# Side-chain swaps in a nanobody against a NIPSNAP family protein

The target is a bacterial NIPSNAP family protein: MRTVEILQYTLRKGSGAAFHAIMQEISVPLHQSHGIDVVSFGNSLDDLDCYYLIRAFDSAKSMTAVLDAFYASADWRSGPREDIIGSIENCIKTVISLPSESVKGLRMQS

The starting nanobody, numbered sequentially along its chain, is: EVQLVESGGGLVQPGGSLRLSCAASGFTFSDYFMSWVRQAPGKGLEWVAVISPDGEVTDYVDSVKGRFTISRDNAKKSLYLQMNSLRAEDTAVYYCARDADKTFAPAGASDVRGQGTLVTVSS

The predicted pose of the binder on its target:
């Protein structure tokens, strides 16, 4: 079983394409360098200013510890943080438990 | 009416020490990441240090690592910055900041800063 965090962002009007560029080029690679499993991310197909992010963790306790370390990190704080948080108008967070095979089915493919 | 009030700034010689304090009110202090940012004369804002809500995780900009220590007292709703081995380049106005919580952010929530406290490091 994996702890899966599903984030849905409402972005500042018109910022969806620029936000995705930052996510793809900077924020997601930074997550990965900190060992965070980013399962899938992107703009909503029918509204670029609606955005999703799915992250997976070994447990709820691990999720808290790993995210606190990431968000306190200097490379987040001196890196993409200001651009990311400045674009987000609203966030809905859902945390669920899924079998590892279900997470595999959600994973982005290139 | 979120309020952050910094204190403890002053004039010190290079190599000296200062302890900055920040008194917080108008919000649940223990729910937020807190940070120190600074602005040197004629420069932009620079992030200095951050501390997690429970105080367990901290990090610093490279230029102050090993010299500065961020801490918090959630019972007193207070944030601190112990600054040791001060250098002329540390001269700045220092601001206490409450970071926006990206996972629980009502519409319009943003980082909040106090008025700042001046630290001057000069021989």
């Amino acid at each position: 079983m994996r702890t899966v965090e599903i984030l849905q962002y409402t972005l500042r009007k018109g910022s969806g394409a620029a936000f995705h560029a930052i996510m793809q080029e900077i924020s997601v690679p930074l997550h990965q360098s900190h060992g965070i499993d980013v399962v899938s991310f992107g703009n909503s197909l029918d509204d670029l200013d609606c955005y999703y992010l799915i992250r997976a963790f070994d447990s709820a306790k691990s999720m808290t510890a790993v995210l606190d370390a990431f968000y306190a990190s200097a490379d987040w704080r001196s890196g993409p943080r200001e651009d990311i948080i400045g674009s987000i108008e609203n966030c809905i967070k859902t945390v669920i438990s899924l079998p590892s095979e279900s997470v595999k089915g959600l994973r982005m493919q290139s | 009416e979120v309020q952050l009030v910094e204190s403890g700034g002053g004039l010190v010689q290079p190599g000296g020490s200062l302890r900055l304090s920040c008194a917080a009110s108008g919000f649940t202090f223990s729910d937020y990441f807190m940070s120190w940012v600074r602005q040197a004369p004629g420069k932009g804002l620079e992030w200095v240090a951050v501390i997690s809500p429970d105080g367990e995780v901290t990090d610093y900009v490279d230029s102050v690592k090993g010299r500065f220590t961020i801490s918090r007292d959630n019972a007193k709703k207070s944030l601190y910055l112990q600054m040791n081995s001060l250098r002329a380049e540390d001269t700045a106005v220092y601001y206490c900041a409450r970071d926006a919580d990206k996972t629980f952010a009502p519409a319009g929530a943003s980082d909040v800063r106090g008025q700042g406290t001046l630290v001057t490091v000069s021989s």

All structures and binding effects here are computed predictions rather than laboratory measurements.

## Step 1: p.Asp99Glu

Asp99, in the binder's CDR3 loop, forms salt bridges with target Arg77 and Arg81. Introducing p.Asp99Glu is predicted to lower binding, so the parent sequence, the best design so far, keeps aspartate.

Glutamate makes the same bridges, so the contacts alone don't explain the loss. Its extra methylene may make the fit less comfortable.

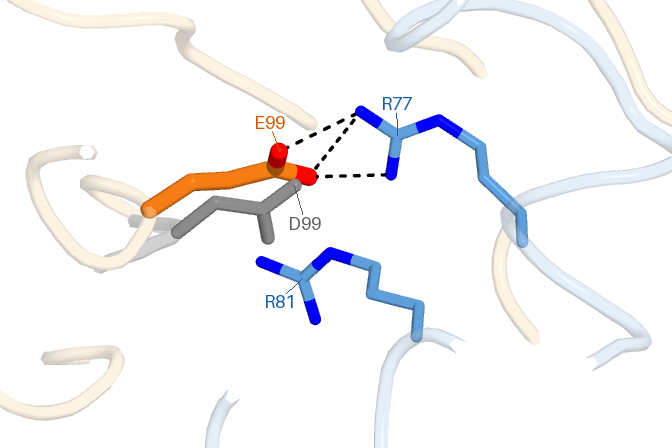
The p.Asp99Glu swap beside Arg77 and Arg81, with the old side chain gray, the new one orange and target residues blue. Here and below, any dashes link polar atoms that lie close in one sampled model; a bond that most other predictions lack is treated as absent in the text.

## Step 2: p.Val50Lys

The binder's Val50, in CDR2, rests against target Ala72 and Arg77. Per the model, p.Val50Lys probably impairs recognition severely, and valine stays.

No reliable binding arrangement emerges. A long, positive side chain plausibly suits neither the space valine fills nor the neighboring arginine.

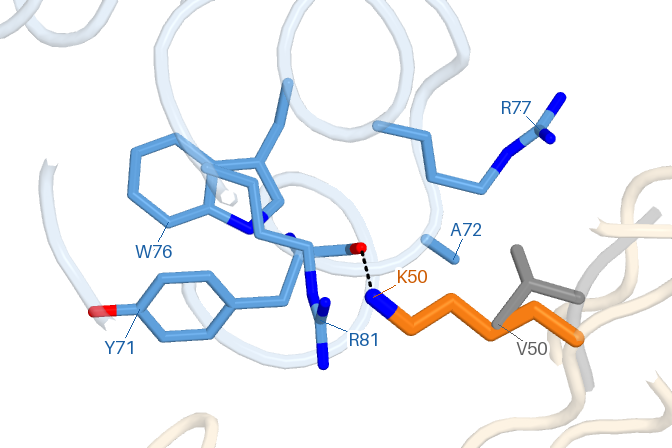
The p.Val50Lys swap with target Tyr71, Ala72, Trp76, Arg77 and Arg81.

## Step 3: p.Phe104Gly

Phe104 in CDR3 has no consistent contact with the target. Compared with the parent sequence, p.Phe104Gly produces tighter predicted binding and is carried forward.

Glycine only grazes target Tyr71, Trp76 and Arg77, but the binder repositions. Its Ala105 now meets Tyr71 and its Pro106 meets Tyr71 and Trp76, while its Phe33 leaves Tyr71. Less bulk and a freer backbone may let the loop settle onto these aromatic rings.

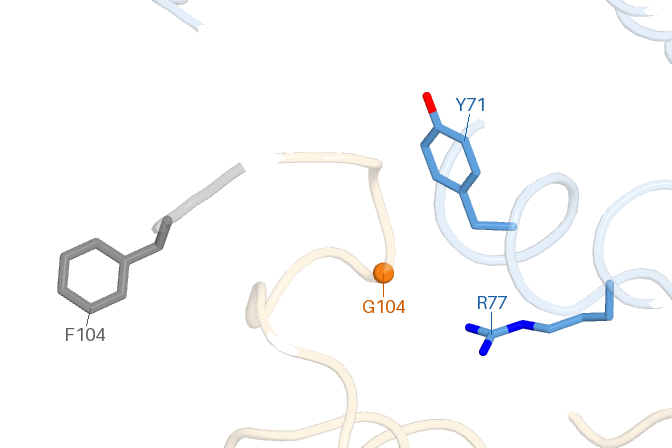
The p.Phe104Gly swap near target Tyr71 and Arg77, with the old binder overlaid on the new pose.

## Step 4: p.Thr103Met

Next door in CDR3, Thr103 lightly brushes target Asp68 and Tyr71. With p.Thr103Met, the nanobody is expected to bind more loosely, so the swap is set aside.

Methionine lies against target Tyr9, Tyr71 and Trp76, with a backbone hydrogen bond to Arg55. However, the binder shifts, pulling its Ala105 off Tyr71 and its Pro106 off Tyr71 and Trp76. Those losses seem to outweigh the gains.

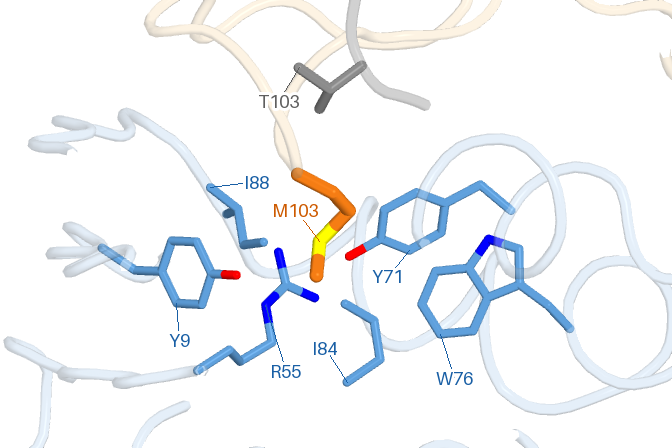
The p.Thr103Met swap near target Tyr9, Arg55, Tyr71 and Trp76, with the old binder overlaid on the new pose.

## Step 5: p.Gly108Lys

CDR3's Gly108 skims target Ile88, Glu89 and Asn90. With p.Gly108Lys installed, the design is predicted to be an inferior binder, and glycine remains.

Lysine skims the same residues without forming a salt bridge to Glu89. The contacts offer no clear cause, though the loop may need glycine's flexibility.

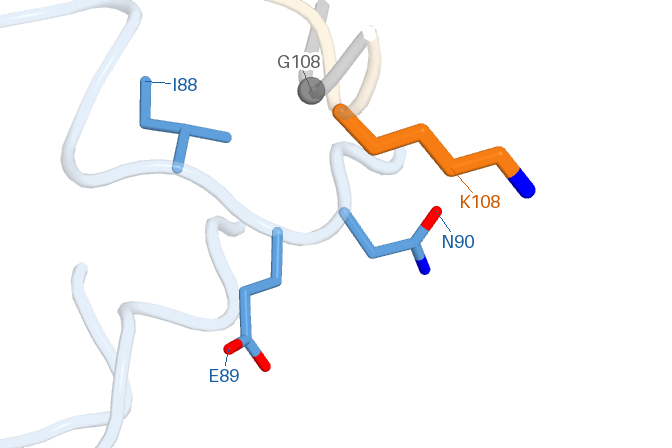
The p.Gly108Lys swap with target Ile88, Glu89 and Asn90.

## Step 6: p.Thr103Ile

This swap replaces the binder's Thr103, at the fringe of target Asp68 and Tyr71, with a similarly branched but nonpolar residue. The p.Thr103Ile variant binds worse in the model and is dropped.

Isoleucine finds no lasting contact, while binder Ala105 loses target Tyr71 and binder Pro106 loses target Ile88. Again, the cost appears to fall further along the loop.

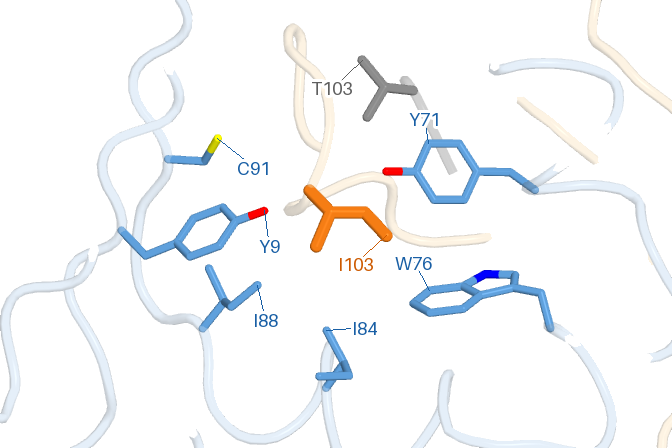
The p.Thr103Ile swap near target Tyr71, Trp76 and Ile88, with the old binder overlaid on the new pose.

## Step 7: p.Thr103Pro

Binder Thr103, still only brushing target Asp68 and Tyr71, now becomes a rigid proline. Introducing p.Thr103Pro is expected to lower binding, so threonine stays.

The binder moves, setting proline against target Tyr71, Trp76 and Ile85. Its Lys102 gains a salt bridge to Asp68 and contact with Tyr71, but its Ala105 and Pro106 lose their aromatic partners. All three replacements disturb this pair, suggesting that threonine supports the loop's shape.

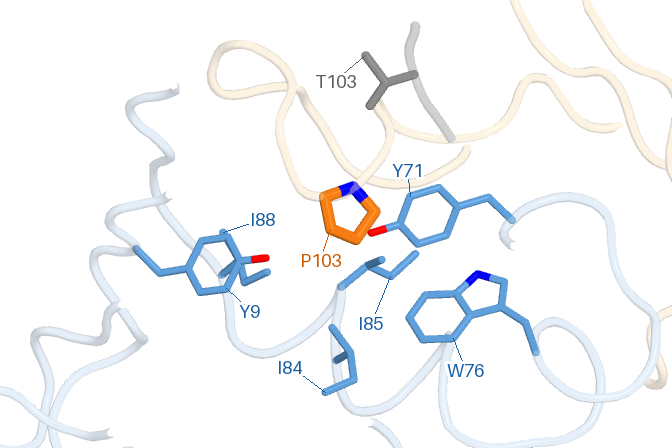
The p.Thr103Pro swap near target Tyr71, Trp76 and Ile85, with the old binder overlaid on the new pose.

## Step 8: p.Asp111Met

Asp111 in CDR3 forms a salt bridge with target Arg81 but also sits near the negative Glu82. Per the model, p.Asp111Met probably impairs recognition greatly, and it is not kept.

Methionine hardly reaches Arg81. The bridge is apparently worth much more than relief from the nearby like charge.

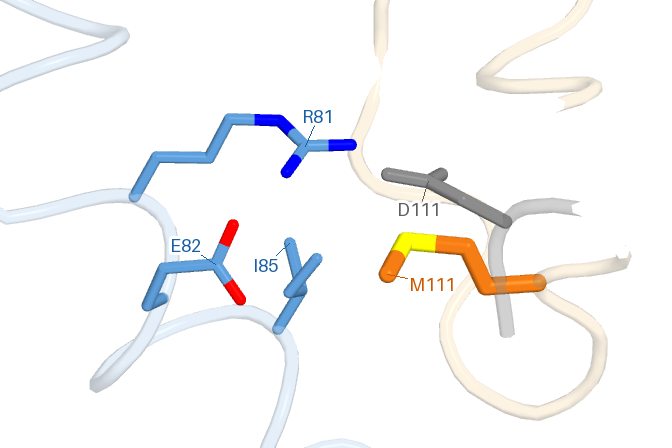
The p.Asp111Met swap with target Arg81, Glu82 and Ile85.

## Step 9: p.Pro53Ser

Pro53 in CDR2 makes no sustained contact with the target. Relative to the parent sequence, p.Pro53Ser produces tighter computed binding and is kept alongside Gly104.

Serine makes no sustained contact either, leaving the gain unexplained. Releasing proline's backbone constraint might help CDR2 settle.

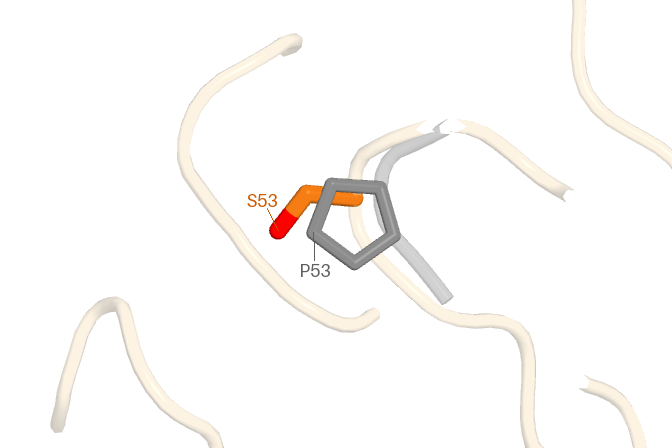
The p.Pro53Ser swap, with no target residue near enough to draw.

## Step 10: p.Gly104Phe

Binder Gly104, which grazes target Tyr71, Trp76 and Arg77, reverts to phenylalanine. With p.Gly104Phe, the nanobody is predicted to bind more loosely, so glycine stays.

The ring now lies against target Tyr71, Ile85 and Ile88. Yet binder Ala105 loses Tyr71, Pro106 loses Trp76, and a hydrogen bond from binder Ser35 to target Arg77 disappears. As in step 3, bulk here seems to obstruct more useful contacts.

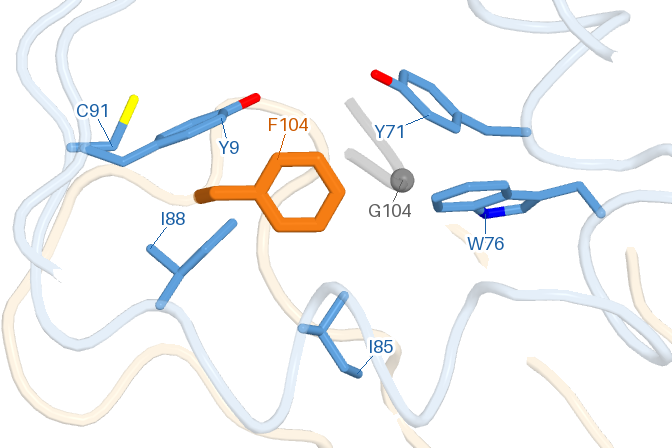
The p.Gly104Phe swap near target Tyr71, Ile85 and Ile88, with the old binder overlaid on the new pose.

## Step 11: p.Asp59Tyr

CDR2's Asp59 sits against target Ser73 and Ala74 and hydrogen-bonds to the Ala74 backbone. With p.Asp59Tyr installed, the design is modeled as a far inferior binder, and aspartate is retained.

Tyrosine touches target Ala72 and Ser73 but lacks the backbone bond, and binder Ser35 loses its bond to Arg77. A compact hydrogen-bond acceptor probably suits this junction of loop and helix better than a large ring.

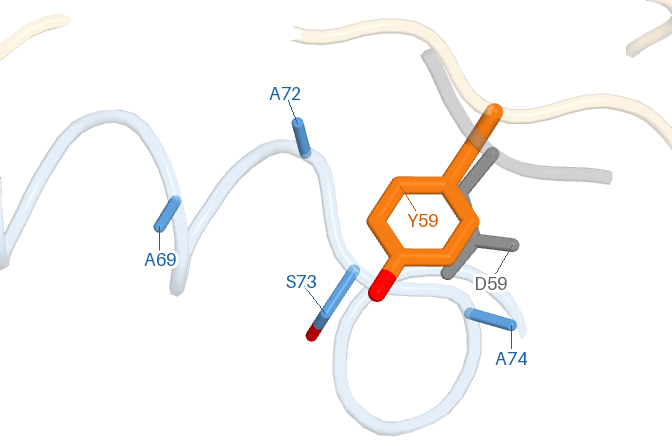
The p.Asp59Tyr swap with target Ala69, Ala72, Ser73 and Ala74.

## Step 12: p.Val57Tyr

Val57 in CDR2 leans on target Ala72. The p.Val57Tyr variant is predicted to bind better and becomes the parent sequence.

Tyrosine lies against target Asp68 and Ala69 instead, and binder Phe33 regains target Tyr71. The broad ring likely covers this helical surface better than valine can.

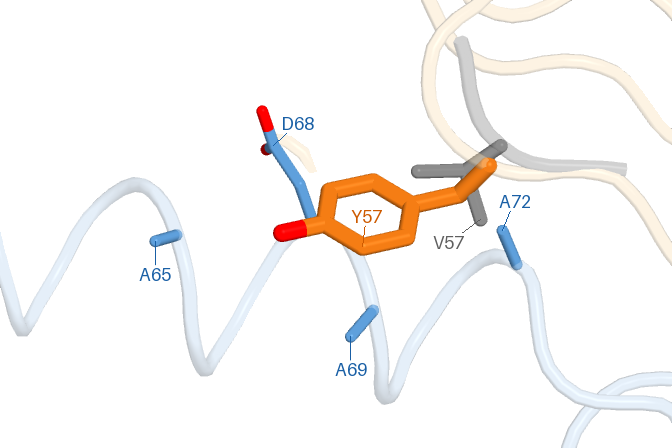
The p.Val57Tyr swap with target Ala65, Asp68, Ala69 and Ala72.

## Step 13: p.Gly104Asp

In this parent sequence, Gly104 has just a glancing contact with target Tyr71. Introducing p.Gly104Asp lowers predicted binding, so glycine remains.

Aspartate forms a salt bridge with target Lys93, while binder Asp101 gains a hydrogen bond to Trp76 and a bridge to Arg81. However, binder Ser35 loses Arg77 and Pro106 loses Tyr71. Charged groups must shed water to pair, so the new bridges may not repay those losses.

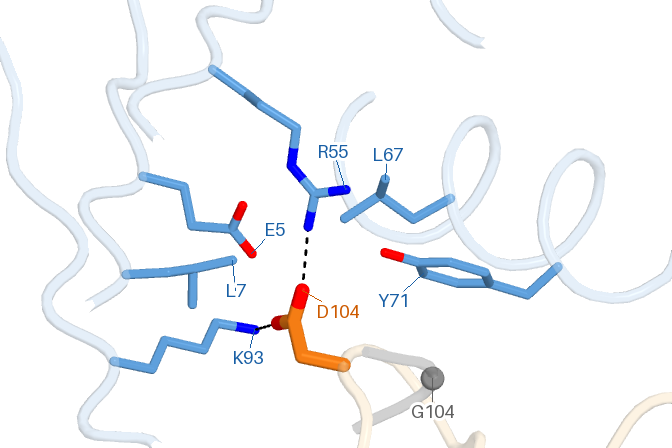
The p.Gly104Asp swap with target residues including Arg55, Tyr71 and Lys93.

## Step 14: p.Phe33Tyr

Phe33 in CDR1 nestles against target Asp68, Tyr71 and Ala72. Per the model, p.Phe33Tyr probably impairs recognition sharply, and phenylalanine stays.

Tyrosine keeps those contacts and adds hydrogen bonds to Asp68's side chain and backbone, so the contacts don't account for the result. Burying the hydroxyl may cost more than its bonds return.

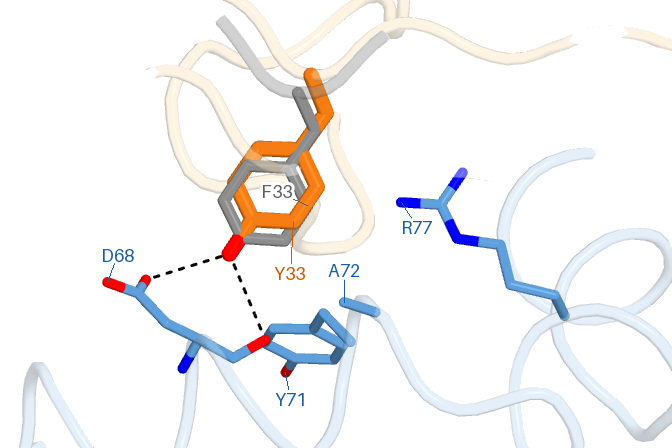
The p.Phe33Tyr swap with target Asp68, Tyr71, Ala72 and Arg77.

## Step 15: p.Val50Asp

Binder Val50, against target Ala72 and Arg77, now gives way to a negative charge. Compared with the parent sequence, p.Val50Asp produces far looser predicted binding and is discarded.

The model cannot place this variant with confidence, despite the possible attraction to Arg77. Since lysine also fares badly, the site likely needs a nonpolar side chain.

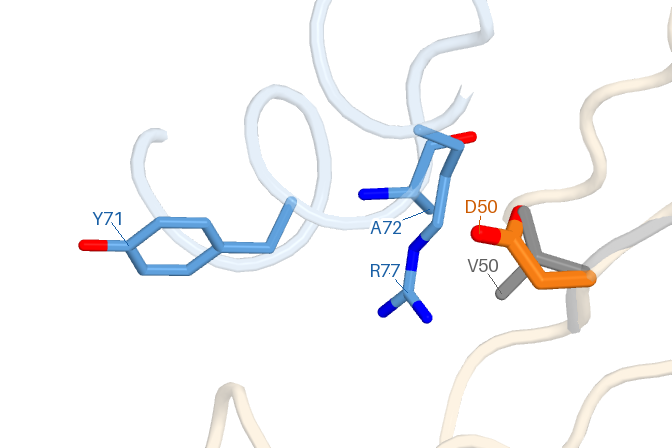
The p.Val50Asp variant overlaid on the earlier design's pose, with target Tyr71, Ala72 and Arg77.

## Step 16: p.Asp59Gln

Binder Asp59 touches target Ser73 and Ala74, bonding to the latter's backbone. With p.Asp59Gln, the nanobody is expected to bind much more loosely, so aspartate stays.

Glutamine touches Ala74 without that bond. Binder Ser35, Trp47 and Pro106 lose target Arg77, Ala74 and Tyr71, respectively, and binder Asp54 approaches the like-charged Asp68. Together with step 11, this suggests that aspartate's bond helps align the wider interface.

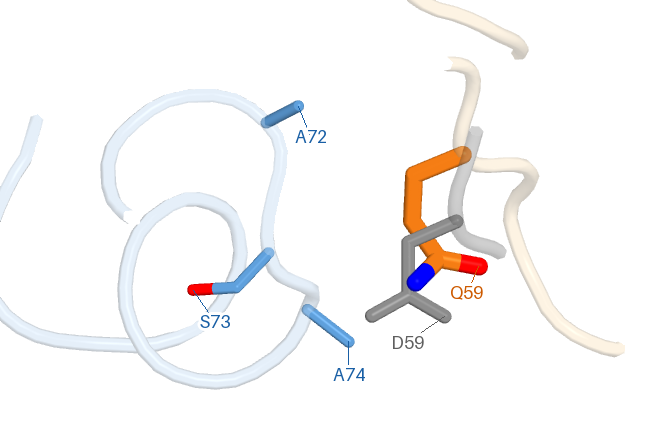
The p.Asp59Gln swap with target Ala72, Ser73 and Ala74.

## Step 17: p.Tyr57Ser

The binder's Tyr57 covers target Asp68 and Ala69. With p.Tyr57Ser installed, the design is predicted to be an inferior binder, and tyrosine is retained.

Serine scarcely reaches target Asp68, Ala69 and Ala72. Both side chains carry a hydroxyl, so tyrosine's advantage probably lies in its ring and reach.

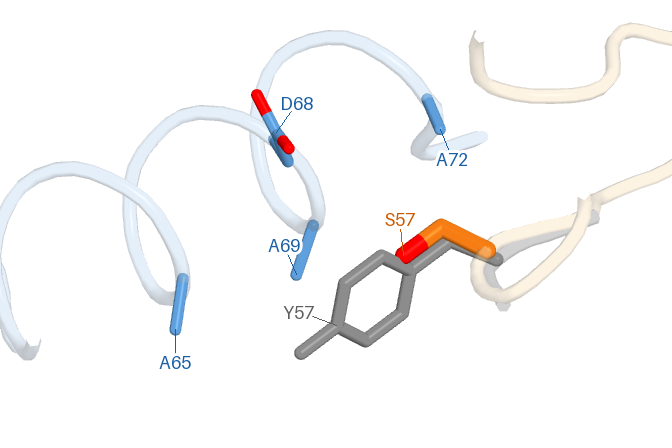
The p.Tyr57Ser swap with target Ala65, Asp68, Ala69 and Ala72.

## The resulting design: p.Pro53Ser/p.Val57Tyr/p.Phe104Gly

The best design overall carries these three swaps: EVQLVESGGGLVQPGGSLRLSCAASGFTFSDYFMSWVRQAPGKGLEWVAVISSDGEYTDYVDSVKGRFTISRDNAKKSLYLQMNSLRAEDTAVYYCARDADKTGAPAGASDVRGQGTLVTVSS

It is predicted to bind far better than the starting nanobody, and its interface is modeled with confidence.

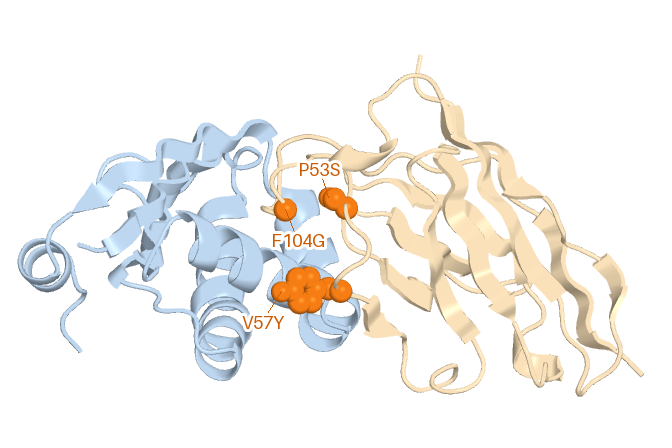
The whole final complex, with the target pale blue, the binder pale orange and side chains that differ from the start as orange spheres.

## What this target wants from a binder

The predictions favor acidic partners for target Arg77 and Arg81. Binder Asp99 bridges both and is preferred to glutamate, Asp111 pairs with Arg81, and Ser35 adds a hydrogen bond to Arg77. Aspartate is also strongly favored at binder position 59, where it bonds to the target's Ala74 backbone.

Along the target surface from Asp68 to Arg77, the model favors nonpolar and aromatic packing from binder Phe33, Val50 and Tyr57, joined by framework Trp47. In CDR3, Ala105 rests on target Tyr71, while Pro106 fits against Tyr71, Trp76, Ile84, Ile85 and Ile88. Binder Thr103 and Gly104 appear to enable that fit, and Ser53 and Gly108 are preferred despite little or no direct contact.

The predictions argue against either charge at binder position 50, a hydroxyl on the ring at 33, a larger side chain at 104, and giving up aspartate at 59 or 111. They also disfavor new contacts that come at the expense of the packing by Ala105 and Pro106.